# Side-chain swaps in a minibinder against a bacterial ester cyclase

The site on this bacterial ester cyclase posed a problem of mixed chemistry. Methionine, leucine and isoleucine side chains, spread over loops and helices, lay among polar residues and exposed backbone. A binder had to cover the nonpolar surface without stranding the polar groups beside it.

Target sequence: MNTENNKIIVKHFVDAHNRQDLKKLGELLAPDFKAHLTGMDQPLNREGYLQGVRIAHQAFSNLIFTIQDLIAEGEKVVAKIQAQGKHTGEYMGIKPTGNLVKFDGIIIRRIVDGKVIEECQTDDHLSLLRQIGEMPKGL

Starting 67-residue minibinder: SRFNFAAFAKSPFPFSPLLPYMTPKQKKMYKEFQARMFKLISNGLDIDSEEAKKERQEFADKLEKEN

In silico complex, binder last:
Amino acid sequence: MNTENNKIIVKHFVDAHNRQDLKKLGELLAPDFKAHLTGMDQPLNREGYLQGVRIAHQAFSNLIFTIQDLIAEGEKVVAKIQAQGKHTGEYMGIKPTGNLVKFDGIIIRRIVDGKVIEECQTDDHLSLLRQIGEMPKGL
Amino acid sequence: SRFNFAAFAKSPFPFSPLLPYMTPKQKKMYKEFQARMFKLISNGLDIDSEEAKKERQEFADKLEKEN
Repeated sequence: MNTENNKIIVKHFVDAHNRQDLKKLGELLAPDFKAHLTGMDQPLNREGYLQGVRIAHQAFSNLIFTIQDLIAEGEKVVAKIQAQGKHTGEYMGIKPTGNLVKFDGIIIRRIVDGKVIEECQTDDHLSLLRQIGEMPKGL
Repeated sequence: SRFNFAAFAKSPFPFSPLLPYMTPKQKKMYKEFQARMFKLISNGLDIDSEEAKKERQEFADKLEKEN
């Protein structure tokens, strides 16, 4: 029962992200929220994460995350996500190409008391960079 | 490295997925820089501010000298 409610929270979170509703996203994030990036020791807090959402939508127009699968156990929800968008702003120092992009990711969120308290993710950033023309061949 | 990491370092987006392609010294420099930036952003630094851009440019310059 709690796992199904946690899946619903994640669905609302992804929907708010797609709508660029930073107020709703902030309401769904715990005040002590931590976003962990692969290979980094210092997490982002709630306010830093929301800035990241804003700049992602600035770099990619019509940016939509689609949930491909959801698995929940205990406090954790694992989402397989596909992102789609158009490269219309600067991203990673790369000027807009106008290219349509699509890439997959896995995001694990921990939900406590109806709020997201932690997030970590891995995604296919190399595929994204290749789609906007900035990857060396052979990677 | 095949990547121009100095160009990537100017971006507000972390480039941690590229860590496997960095030298150990570049990895250490990047991790220390990102930890400092994440603290500044957590304390209210606007990611798009001129101060944040200056921090990233200074790091990019340091990273470019490291080969």

All structures and effects on binding were computed, and none was tested experimentally. Each trial made one swap in the template, meaning the best design up to that point, and was compared with it.

## Trial 1: p.Phe3Leu

Binder Phe3, in the N-terminal loop, rested on target Pro136. Leucine here ranked lower. It kept Pro136 and reached target Leu139, but binder Ser11 lost its hydrogen bond to the backbone of target Met92, and binder Phe13 traded target Ala56 and Ala59 for Gly52. The ring may have helped position the downstream loop.

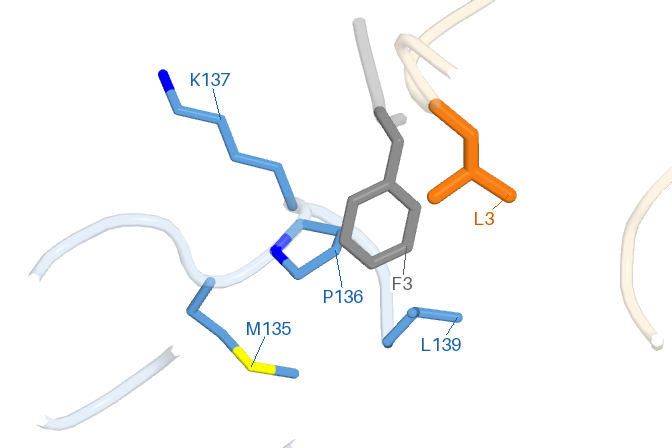
p.Phe3Leu near target Pro136 and Leu139, with the old side chain gray, the new one orange and target residues blue. Each close-up shows one of several predicted models, with close polar atoms joined by dashes; the text follows the consensus of the predictions, so the two can differ.

## Trial 2: p.Ser11Leu

The binder's loop residue Ser11 lay against target Met92 and hydrogen-bonded to its backbone. The swap was computed to be unfavorable, and the variant could not be placed reliably. Leucine has no hydroxyl, so it probably forfeited that bond while crowding the spot.

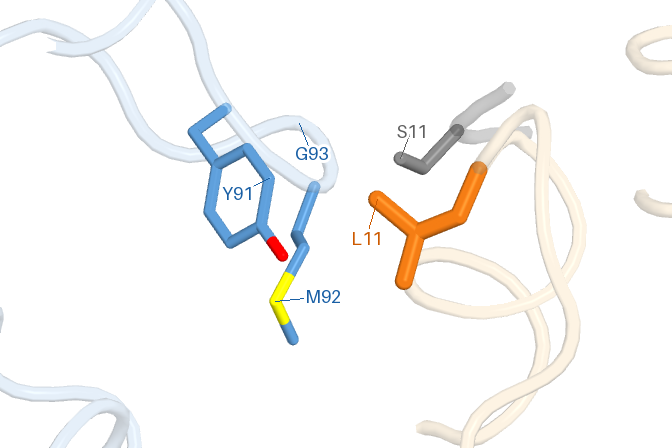
p.Ser11Leu beside target Tyr91, Met92 and Gly93.

## Trial 3: p.Phe8Arg

In the binder's first helix, Phe8 covered target Met92 and Ile94. Arginine was expected to hurt binding. It nevertheless retained both contacts and formed a salt bridge with target Glu134, while binder Ser16 gained target Gly39. Placing a charge against nonpolar side chains may have cost more than the salt bridge returned.

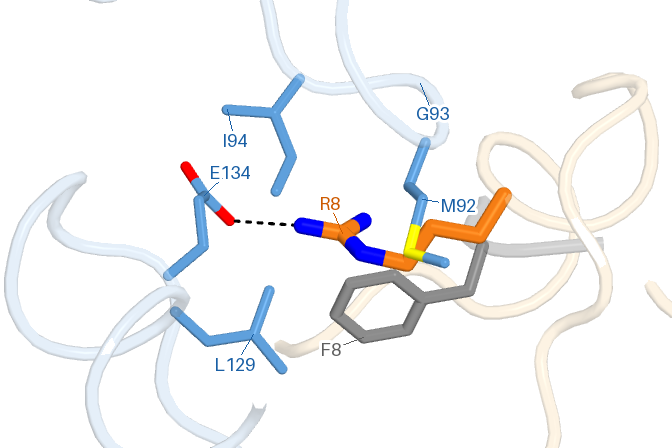
p.Phe8Arg with target Met92, Ile94 and Glu134.

## Trial 4: p.Ile47Pro

Binder Ile47, in a loop after the second helix, touched target Gln51 and Ile55, and its backbone hydrogen-bonded to Gln51. The proline variant ranked far lower, with no dependable binding mode. Proline offers less nonpolar reach and lacks a backbone NH, either of which could have mattered.

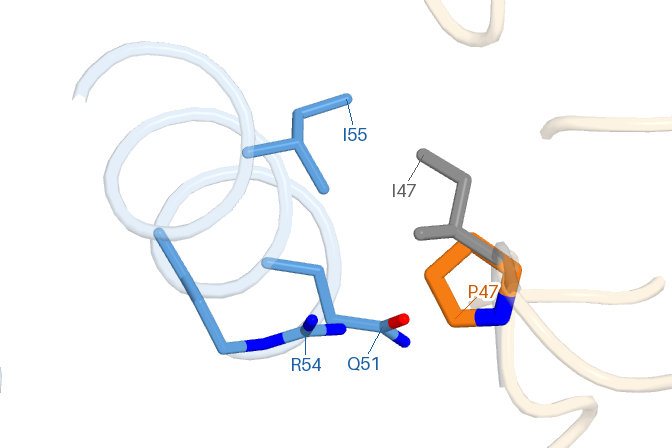
p.Ile47Pro overlaid on the template's pose, near target Gln51, Arg54 and Ile55.

## Trial 5: p.Pro12Trp

Pro12 of the binder sat in a loop against target Ile55. Tryptophan was computed to be unfavorable, and the complex became uncertain. The indole may have been too large, or the loop may have depended on proline's rigidity.

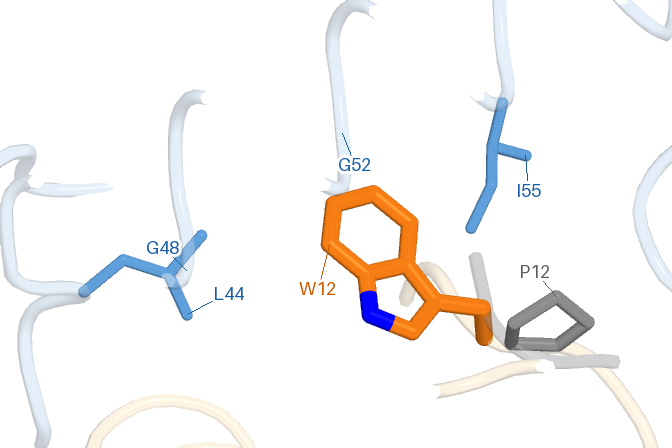
p.Pro12Trp among target Leu44, Gly48, Gly52 and Ile55.

## Trial 6: p.Tyr30Leu

From the binder's second helix, Tyr30 leaned on target Met40. The design carrying leucine ranked lower and had no trustworthy pose. Aromatic rings pair well with methionine, and the shorter leucine possibly failed to replace that packing.

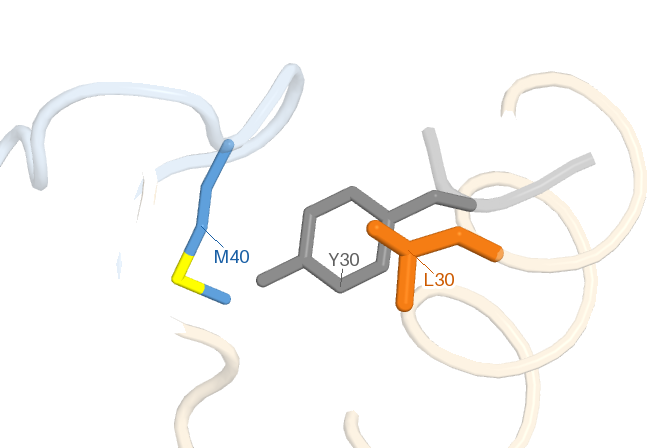
p.Tyr30Leu next to target Met40.

## Trial 7: p.Phe3Ala

This swap cut binder Phe3, which lay on target Pro136, down to a methyl group. It was expected to hurt. Alanine still touched Pro136, but the distant binder Ser42 lost its packing against target Asn45. As with leucine, removing the ring seemed to disturb the fit elsewhere.

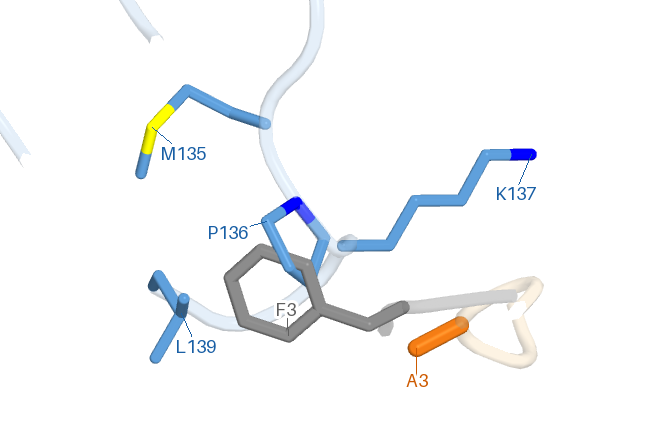
p.Phe3Ala near target Met135, Pro136 and Leu139.

## Trial 8: p.Pro12Leu

Leucine replaced binder Pro12, the loop residue touching target Ile55. The change was computed to be strongly unfavorable and left the binder's placement unresolved. Since leucine is much smaller than tryptophan, the two results suggested that proline's control of loop shape mattered more than bulk alone.

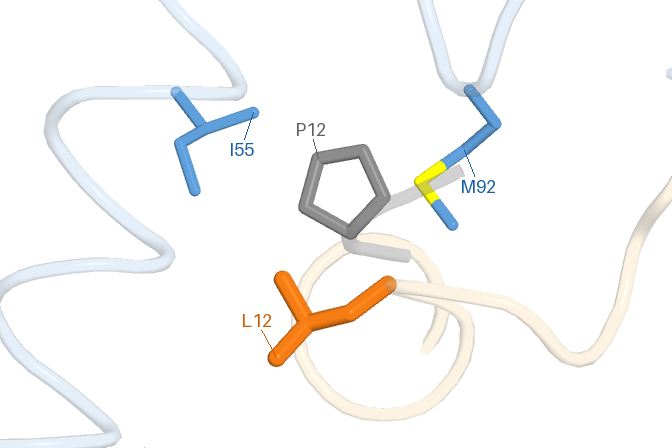
p.Pro12Leu with target Ile55 and Met92.

## Trial 9: p.Phe8Met

Methionine replaced binder Phe8, the helical residue covering target Met92 and Ile94. The variant ranked far higher and became the template. Met8 kept Met92 but gave up Ile94, so added contacts could not explain the gain. A flexible chain may have settled more easily than the ring, without bringing arginine's charge.

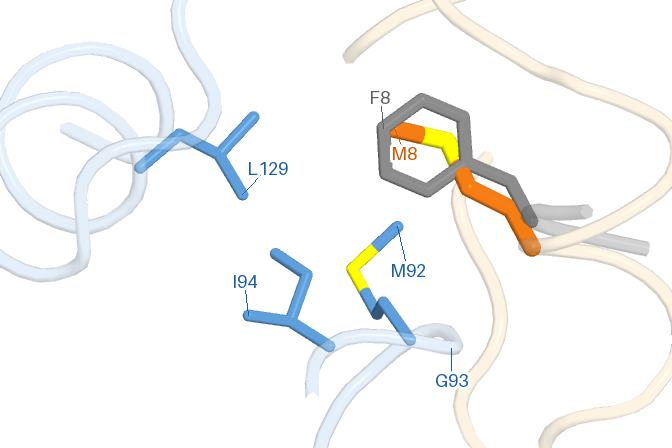
p.Phe8Met beside target Met92, Ile94 and Leu129.

## Trial 10: p.Tyr21Glu

In the Met8 template, the binder's loop residue Tyr21 contacted target Leu126 and Leu139. Glutamate was expected to hurt greatly, and no convincing complex emerged. A carboxylate is costly to strip of water and would likely find no compensation among leucines.

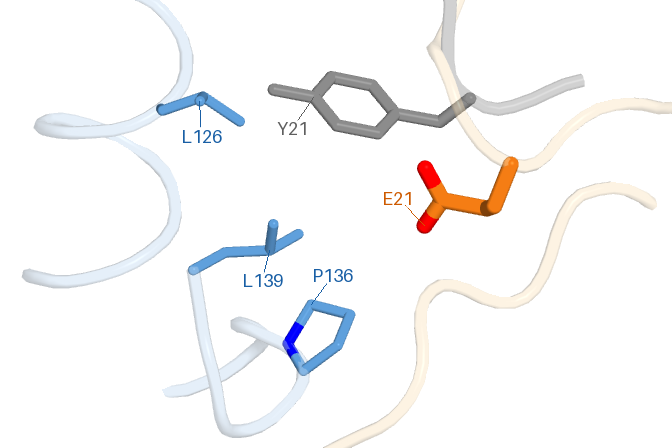
p.Tyr21Glu superimposed on the template's pose, near target Leu126, Pro136 and Leu139.

## Trial 11: p.Ile47Pro

This swap was repeated with Met8 present. Binder Ile47 still touched target Gln51 and Ile55 and kept its backbone hydrogen bond to Gln51. Proline again ranked far lower, without a reliable pose. Met8 evidently did not make up for the disruption of this loop.

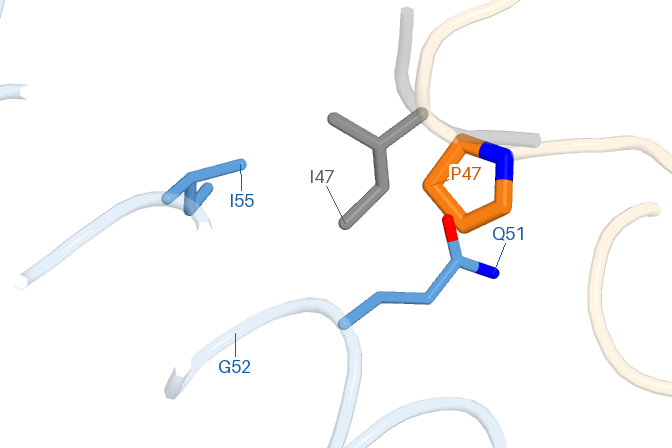
p.Ile47Pro overlaid on the template's pose, with target Gln51, Gly52 and Ile55.

## Trial 12: p.Ile47Ser

Serine took the place of binder Ile47 against target Gln51 and Ile55. The computed effect was highly unfavorable, and the binding mode was uncertain. Serine retains a backbone NH, so the loss of isoleucine's nonpolar packing was the simplest explanation covering both serine and proline.

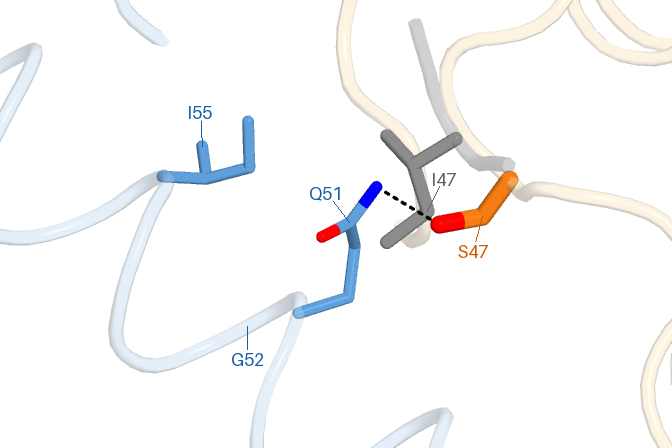
p.Ile47Ser facing target Gln51, Gly52 and Ile55.

## Trial 13: p.Ser42Leu

Binder Ser42, in the second helix, nestled against target Asn45 and hydrogen-bonded with it through both backbone and side chain. Leucine ranked much lower and gave no credible placement. It removed the hydroxyl and probably added too much bulk for this close polar contact.

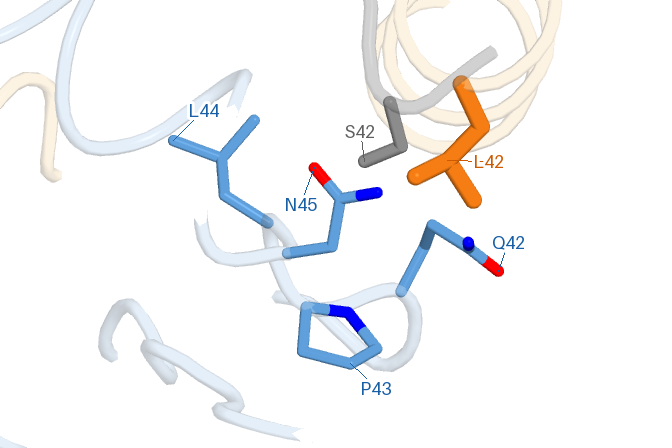
p.Ser42Leu superimposed on the template's pose, beside target Pro43, Leu44 and Asn45.

## Trial 14: p.Phe3Ala

Alanine was retried in the Met8 template, where binder Phe3 touched target Leu139 as well as Pro136. This time the swap was expected to hurt severely, and the complex could not be modeled with confidence. The ring's wider contact in this template may have made its removal costlier.

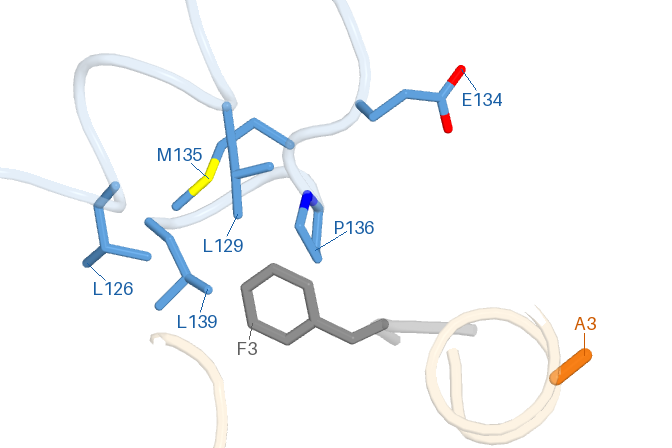
p.Phe3Ala overlaid on the template's pose, near target Met135, Pro136 and Leu139.

## Trial 15: p.Ala35Gly

Ala35, in the binder's second helix, only grazed target Met40 and Gln42. Glycine was computed to be favorable and was carried into the template. Its contact remained marginal, and binder Phe38 lost target Pro43, so the contacts did not account for the result. Glycine usually destabilizes helices, but here it may have allowed a small adjustment in fit.

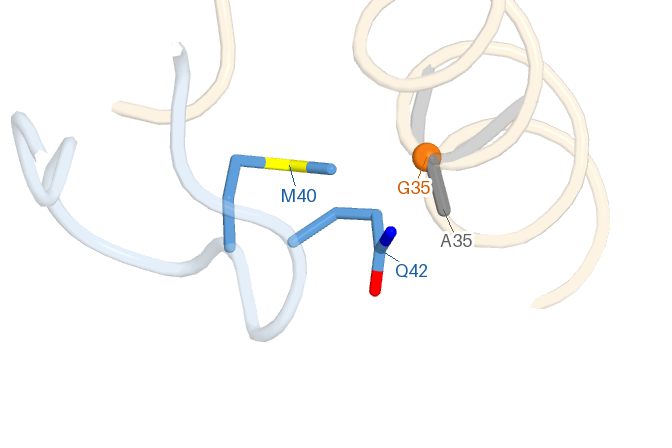
p.Ala35Gly opposite target Met40 and Gln42.

## Trial 16: p.Ser16Pro

The binder's loop residue Ser16 touched target Met40 and hydrogen-bonded to the backbone of target Thr38. With proline, the design ranked lower. Pro16 contacted target Leu37 and Met40, and binder Tyr30 regained Met40, but the hydrogen bond disappeared. The extra packing apparently did not repay that loss.

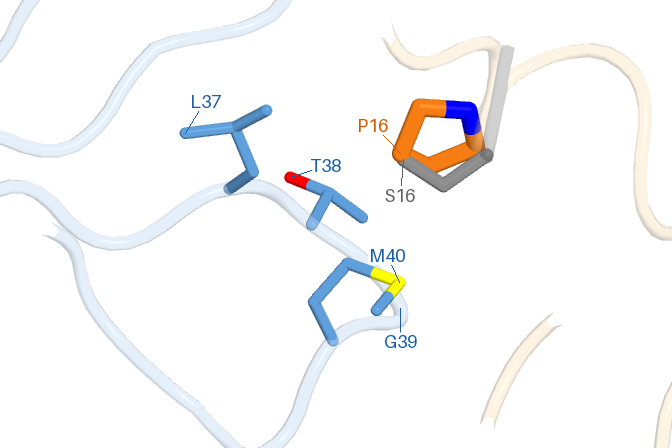
p.Ser16Pro with target Leu37, Thr38, Gly39 and Met40.

## The final design and what the predictions favored

The best design, p.Phe8Met + p.Ala35Gly, ranked far higher than the start and had a confidently predicted interface.

Final sequence: SRFNFAAMAKSPFPFSPLLPYMTPKQKKMYKEFQGRMFKLISNGLDIDSEEAKKERQEFADKLEKEN

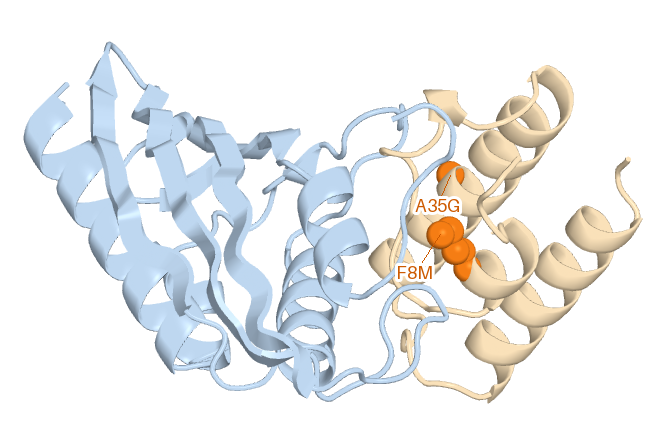
The final complex, with the target pale blue, the binder pale orange and the side chains differing from the start as orange spheres.

The predictions favored nonpolar cover for the target's hydrophobic patches: aromatic rings at binder positions 3 and 21 against target Pro136, Leu126 and Leu139, flexible, uncharged Met8 against target Met92, and Pro12 and Ile47 against target Ile55. Binder Tyr30 was preferred to leucine, and Gly35 to alanine. Small hydroxyl-bearing side chains suited binder positions 11, 16 and 42, where serines hydrogen-bonded to the backbone of target Met92, Thr38 and Asn45, respectively.

Binder Phe13 and Phe38 also packed broadly, and binder Asp46 and Asp48 formed salt bridges with target Arg54, although these positions were never varied. The predictions argued against putting charges on nonpolar patches, shrinking Phe3 or Ile47, replacing Pro12 with bulkier residues, and trading the serines' hydrogen bonds for hydrophobic contact.